User: The target is a DUF222 domain-containing protein from Mycobacteriaceae, possibly just one domain of it, and the binder is a 63-residue minibinder.

Target sequence: MHPIDRLEMLFGDLAELTAQRNAIDARIVEIAAEIDRDNLRGFTGARSMSALIAWKTGTTKRNADTVVAIAERLEEFPRCIEALREGRLSLDQVGVIAEGAADGSDAHYAQLAAGATVNHCVPRSNSHRDRNRNTNPRRLSGP

Starting binder sequence: MLSPEQRAEFNVYLDLARQAGESMSDEQFDAFFQEMVDFMREFFGADIDEEEQYRELRRVANE

Here is the predicted structure of the unmutated complex.
């Protein structure tokens, strides 16, 4: 198999696996929210939700903090969580939204991120974008 | 002049732009920026300096 063809296959596999991981992350966030909402952590001995999630998922403290941040505001961001579940947003993207975004911004960020930050678009034909930046810049209409 | 609450909101856009990096086309980036401006003005009544905020977002996306 030609190396470039092999690379394209591997990128396709990565895209599928990351979408599946995002769906799993959405379920983990939902579980964390249920544990937190129903005050179930106390039965576990864990001193914080982040410690509990890191322990039970075998992930870093940073990853667990992200999960918990989203879980704490889950009811505020149902569209962003749906986007995570469907693989359109990553855990980290929803995490930064949950950490800083105003209440009531769910539809905005779900729409914004899906339109502007959809994780991949395998370029079919982007040779016109392969120029060197050595010539006069072309102006595009600004907003 | 962004209030602390508005700055926190703008920081969400900075983080999203940083995560997207070079994956956005110029058209996608301009749309992303305009959506931010419209939301910040409508939701917060924010006084957005478009040139300054655009440059900051573009710089972070290119990091």
């Amino acid at each position: 198999m030609h190396p470039i063809d092999r690379l394209e296959m591997l990128f396709g596999d990565l895209a599928e696996l990351t979408a599946q991981r995002n769906a799993i992350d959405a379920r983990i966030v939902e579980i964390a929210a249920e544990i937190d909402r129903d005050n179930l952590r106390g039965f576990t001995g864990a001193r914080s939700m982040s410690a509990l999630i890191a322990w039970k998922t075998g992930t870093t403290k940073r990853n667990a903090d992200t999960v918990v941040a989203i879980a704490e505001r889950l009811e505020e961001f149902p569209r962003c969580i749906e986007a995570l579940r469907e693989g359109r947003l990553s855990l980290d993207q929803v995490g930064v939204i949950a950490e800083g975004a105003a209440d009531g911004s769910d539809a905005h960020y779900a729409q914004l991120a899906a339109g502007a930050t959809v994780n991949h678009c395998v370029p079919r034909s982007n040779s016109h974008r392969d120029r060197n930046r050595n010539t006069n810049p072309r102006r595009l209409s600004g907003p | 002049m962004l209030s602390p609450e508005q700055r926190a909101e703008f920081n969400v856009y900075l983080d999203l732009a940083r995560q997207a990096g070079e994956s956005m086309s110029d058209e996608q980036f301009d749309a992303f920026f305009q959506e931010m401006v419209d939301f910040m003005r409508e939701f917060f009544g924010a006084d957005i300096d478009e040139e300054e905020q655009y440059r900051e977002l573009r710089r972070v996306a290119n990091e």

What does the site look like?

Model: It is mostly helical, with target D92, Q93, V96, I97 and G100 in one stretch and S105, H108, Y109 and L112 in another. The loop between them contributes A101, A102, D103 and G104, and another loop supplies R129. The binder faces this surface with its first and second helices.

Every structure and binding effect discussed here is computed, not measured. Each variant is compared with the template, meaning the best design so far.

User: What does E9L do in the binder's first helix?

Model: It is predicted to be very harmful. Binder E9 rests against target A101 and Y109, and hydrogen-bonds to Y109 and the backbone of A102. With leucine, the binder has no reliable placement. Its side chain cannot form hydrogen bonds, so a polar anchor is probably lost.

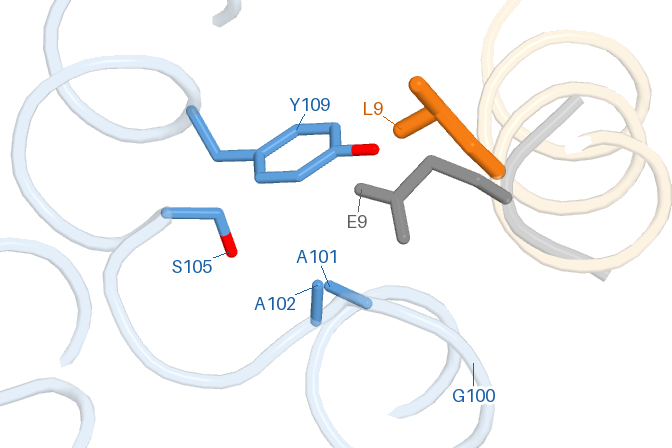
E9L is overlaid on the template's pose, with the old side chain gray, the new one orange, and target residues including A101, A102 and Y109 blue. Dashes in these pictures mark polar contacts in a single prediction; only those that persist from model to model count as bonds in the text.

User: How about V12H, a turn further along?

Model: That is a large predicted loss. Binder V12 nestles among target I97, G100, A101 and Y109, while the histidine variant yields no trustworthy complex. A larger, more polar ring seems ill suited to this close, mostly nonpolar spot.

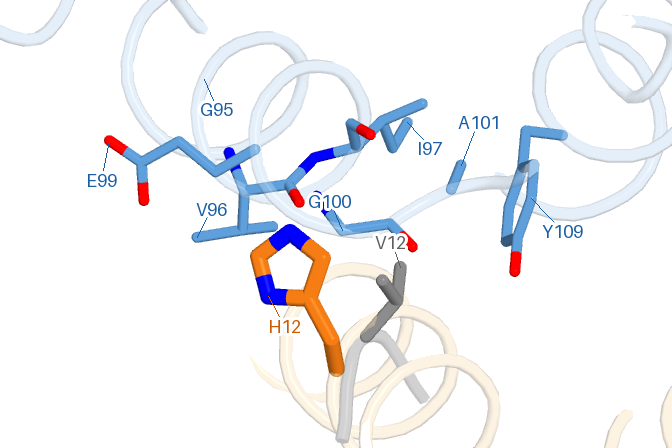
V12H is placed on the template's pose near target I97, G100, A101 and Y109.

User: And V12E at the same position?

Model: It comes out far behind. Valine's fit against target I97, G100, A101 and Y109 gives way to an uncertain arrangement. Burying a carboxylate means stripping away its water, and this patch likely offers little in return.

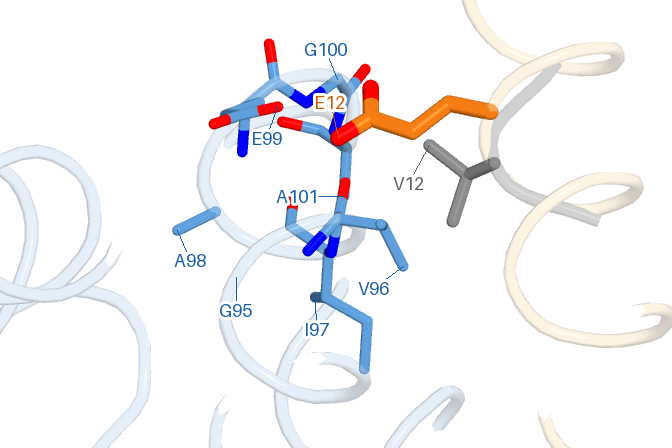
V12E is superimposed on the template's pose beside target V96, I97, G100 and A101.

User: What happens with Q19W, later in the first helix?

Model: It is expected to hurt. Binder Q19 lies against target D92 and Q93 and hydrogen-bonds to the D92 backbone, whereas tryptophan keeps only the Q93 contact. The binder also moves, separating its V12 from target A101 and its L16 from target V96. Accommodating the bulky ring may disturb packing along the helix.

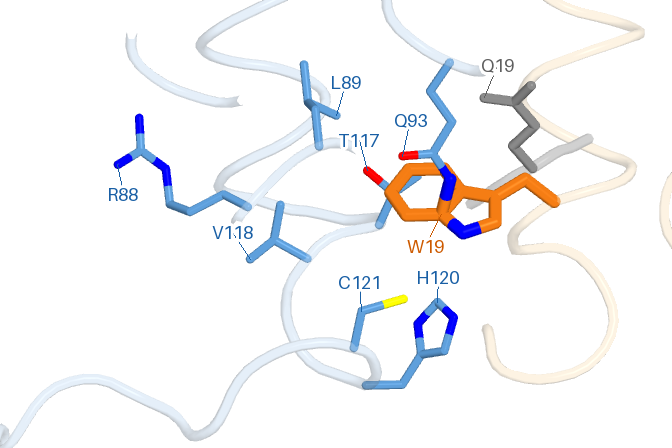
Q19W is shown with target residues including R88, L89, Q93 and H120.

User: How does E35I fare in the second helix?

Model: It is predicted to be harmless, with no real gain, so the template stays. Isoleucine touches target L112 as glutamate does, though the binder repositions. Giving that leucine a more hydrophobic neighbour apparently adds little.

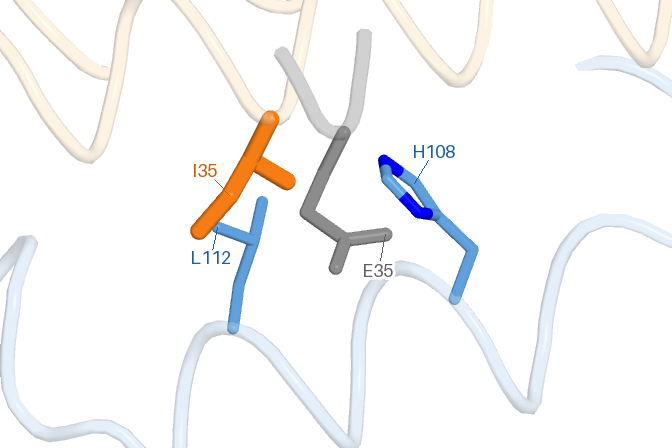
E35I appears beside target H108 and L112.

User: What about V12I in the first helix?

Model: This variant comes out behind. Isoleucine retains valine's contacts with target G100, A101 and Y109 but loses I97. The binder shifts, and its E9 no longer rests on target A101. Both side chains are nonpolar and beta-branched, which suggests that even one extra carbon crowds this spot.

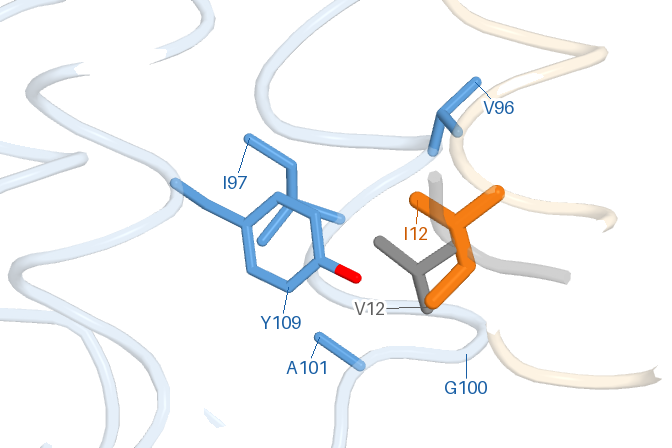
V12I is shown among target V96, I97, G100, A101 and Y109.

User: And D15I, on the same helix?

Model: It is a predicted loss. Aspartate and isoleucine both contact target V96, but the binder settles differently and its Q19 loses both packing and the backbone hydrogen bond with target D92. Pairing isoleucine with valine looks reasonable locally, so the cost may lie in that disturbance a turn away.

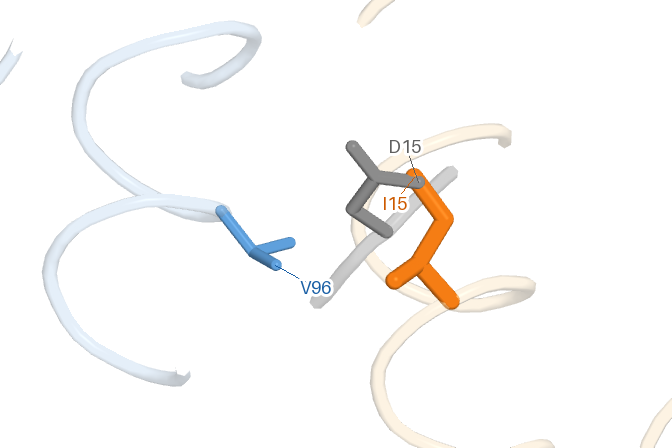
D15I is drawn next to target V96.

User: What does F32L do in the second helix?

Model: It is expected to hurt badly. Binder F32 covers target L112 and A116, and with leucine no dependable binding mode emerges. Leucine is still hydrophobic, so the ring's reach or broad face is probably what matters.

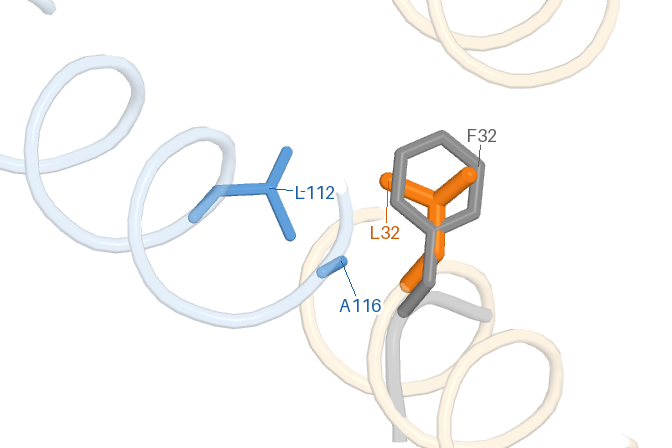
F32L is overlaid on the template's pose by target L112 and A116.

User: How about its neighbour, F33L?

Model: That also comes out far behind. Binder F33 has no consistent contact with the target, yet the leucine variant cannot be placed with confidence. Interface contacts do not explain this, though the ring might support the binder's own fold.

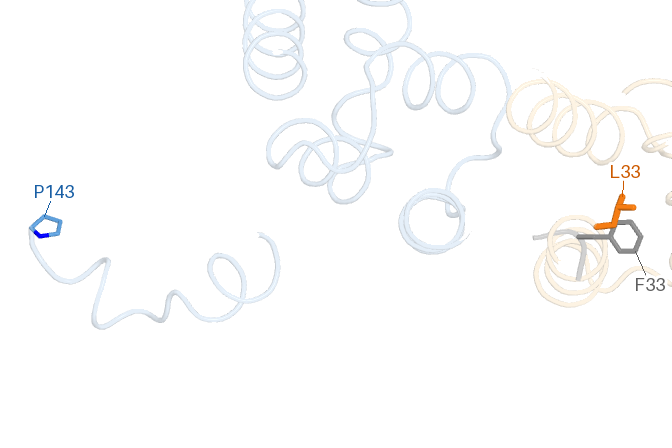
F33L is shown with target P143.

User: Back in the first helix, what about E9H?

Model: The predicted loss is large, and the variant's position on the target is unresolved. Histidine can form hydrogen bonds, but it probably cannot reproduce glutamate's links to target Y109 and the A102 backbone. Together with E9L, this points to a need for the carboxylate's particular shape and chemistry.

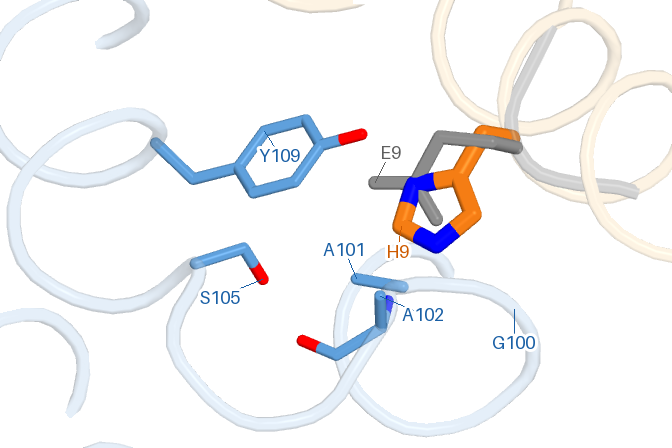
E9H is set on the template's pose near target A101, A102, S105 and Y109.

User: What does M24V do in the loop after the first helix?

Model: It comes out about level in the prediction and is not carried forward. Binder M24 touches target A116, while valine finds no lasting partner. The binder shifts, and its E27 gains a salt bridge to target R129. Either that offsets the lost packing, or the methionine contact contributes little.

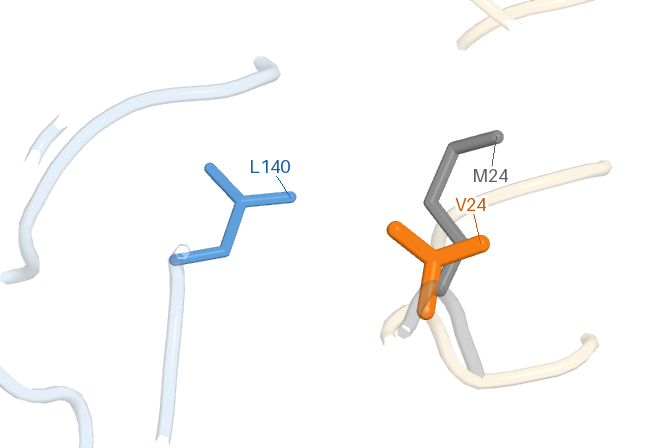
M24V appears with target L140, with the template overlaid on the new pose.

User: And M24K?

Model: This mutation is predicted to be very harmful. In place of methionine's contact with target A116, there is no convincing docked arrangement. Valine gives up that contact without penalty, so the likelier problem is lysine's charge in a place that suits a nonpolar side chain.

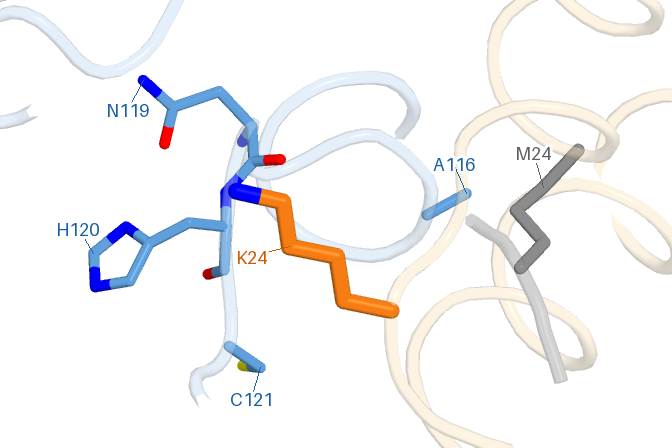
M24K is laid over the template's pose near target A116, N119, H120 and C121.

User: How does F32S fare in the second helix?

Model: It falls far behind in the prediction, with no reliable placement. Small, polar serine is unlikely to replace the ring's packing against target L112 and A116. Since leucine also fares poorly, this position appears to need a large, perhaps specifically aromatic, side chain.

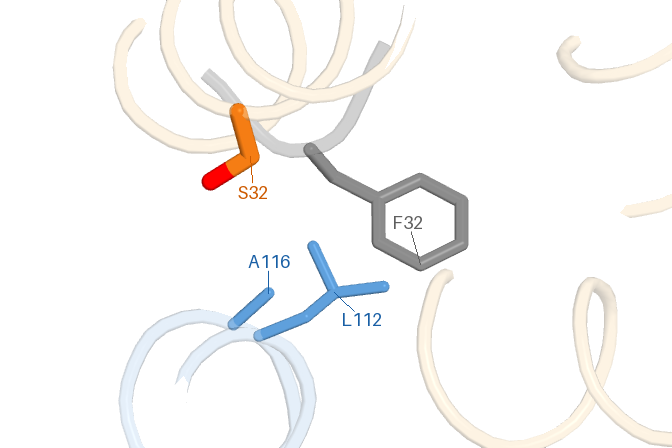
F32S is superimposed on the template's pose beside target L112 and A116.

User: What about E35S, a turn away?

Model: It is predicted to be helpful, and this variant becomes the template. Glutamate lies against target L112, whereas serine only grazes H108 and L112, and the binder adjusts its position. Isoleucine also removes the charge but brings no gain, so serine's smaller size may be the useful feature, leaving room for the surfaces to settle together.

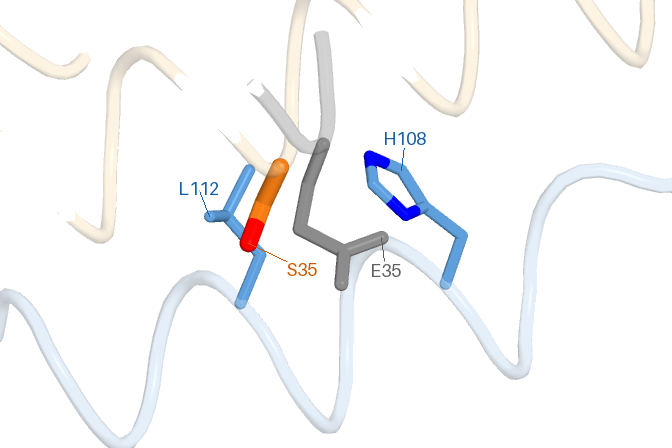
E35S is shown alongside target H108 and L112.

User: With S35 in place, what does V12I do?

Model: Here it is a large predicted loss. Isoleucine again keeps target G100, A101 and Y109 but loses valine's contact with I97 as the binder moves. Valine is thus favored in both backgrounds, consistent with a tight space. The contacts do not explain why the penalty is greater here.

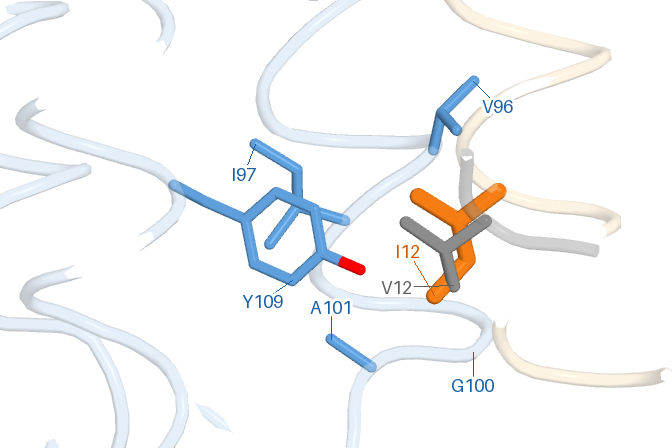
V12I is drawn with target V96, I97, G100, A101 and Y109.

User: And Y13L, next to it?

Model: It is expected to hurt severely. In the template, binder Y13 hydrogen-bonds to target H108 and presses against H108, Y109 and L112. The leucine variant has no well-defined complex. It lacks both the hydroxyl and the aromatic ring, and this mutation cannot tell us which matters more.

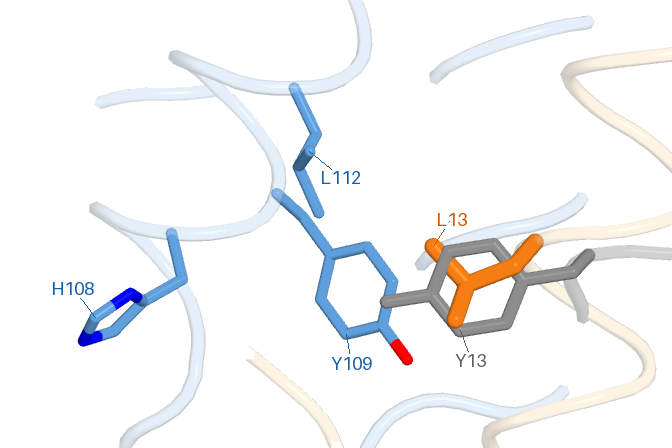
Y13L appears with target H108, Y109 and L112.

User: What happens with Q19L in the same helix?

Model: It comes out ahead and joins S35 in the template. Leucine gives up glutamine's hydrogen bond to the target D92 backbone but still sits against D92 and Q93 in a shifted pose. That bond is therefore dispensable in this prediction. A medium-sized nonpolar side chain may fit the carbon portions of these polar residues, where tryptophan seems too bulky.

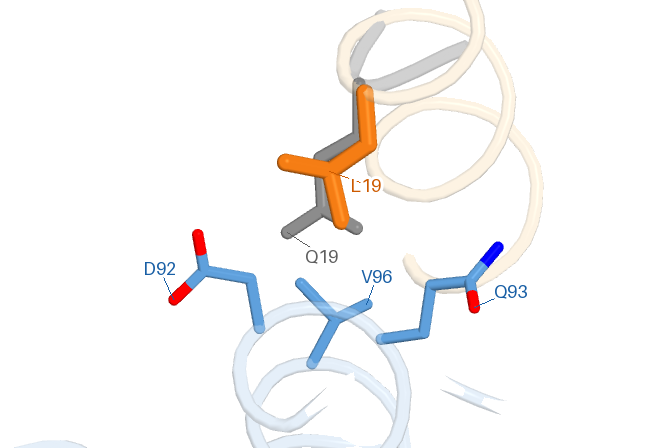
Q19L is shown by target D92, Q93 and V96, with the previous binder overlaid on the new pose.

User: How about N62F in the third helix?

Model: It is predicted to be harmless but no better, so N62 stays. The binder's placement changes, yet neither asparagine nor phenylalanine keeps in contact with the target. The added ring presumably has nothing there to engage.

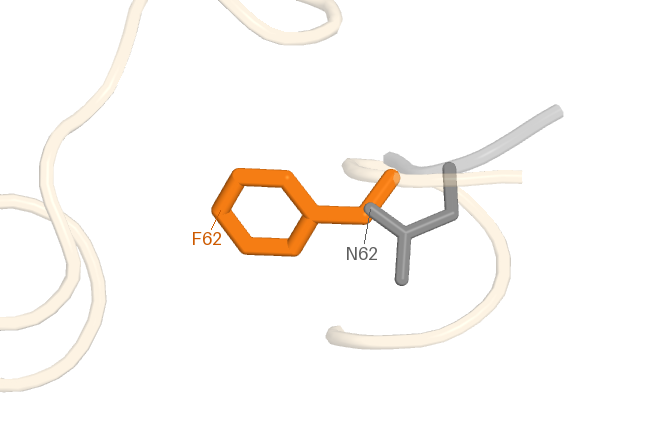
N62F is shown with the template laid onto the new pose and no target residue close enough to draw.

User: What does F44Y do in the second helix?

Model: It is a predicted gain, and the template takes on Y44. Both rings only brush target A102, although the binder shifts. The contacts offer no clear explanation. The added hydroxyl might suit a partly exposed position or alter packing within the binder.

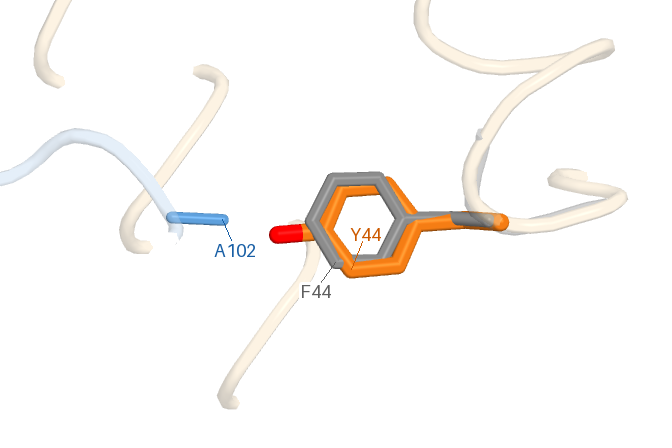
F44Y appears near target A102, with the previous binder superimposed on the new pose.

User: Which design is best overall?

Model: The one carrying Q19L, E35S and F44Y comes out far ahead of the start, with a confidently predicted interface.

Its sequence is: MLSPEQRAEFNVYLDLARLAGESMSDEQFDAFFQSMVDFMREFYGADIDEEEQYRELRRVANE

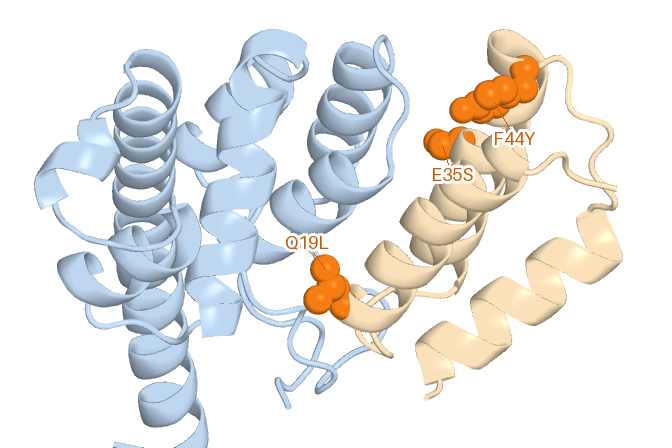
The whole final complex has the target in pale blue, the binder in pale orange, and the side chains changed by Q19L, E35S and F44Y as orange spheres.

User: What does this target want from a binder?

Model: The predictions favor an interface led by the binder's first helix. Glutamate at 9 hydrogen-bonds to target Y109 and the A102 backbone, compact valine at 12 fits among target I97, G100, A101 and Y109, and tyrosine at 13 packs against and hydrogen-bonds to target H108. Binder D15, L16 and L19 gather around target V96, with leucine preferred to glutamine or tryptophan at 19.

The second helix supplies aromatic packing: binder F32 on target L112, binder F39 on target S105 and H108, and binder F43 on target A102. The roles of binder L16, F39 and F43 rest on modelled contacts alone, since no variant changes them. Small serine is favored at 35, as are phenylalanine at 33 and tyrosine at 44, despite little direct contact.

The predictions argue against leucine or histidine at 9, larger or more polar side chains at 12, isoleucine at 15, tryptophan at 19, lysine at 24, and removing the aromatic rings at 13, 32 or 33.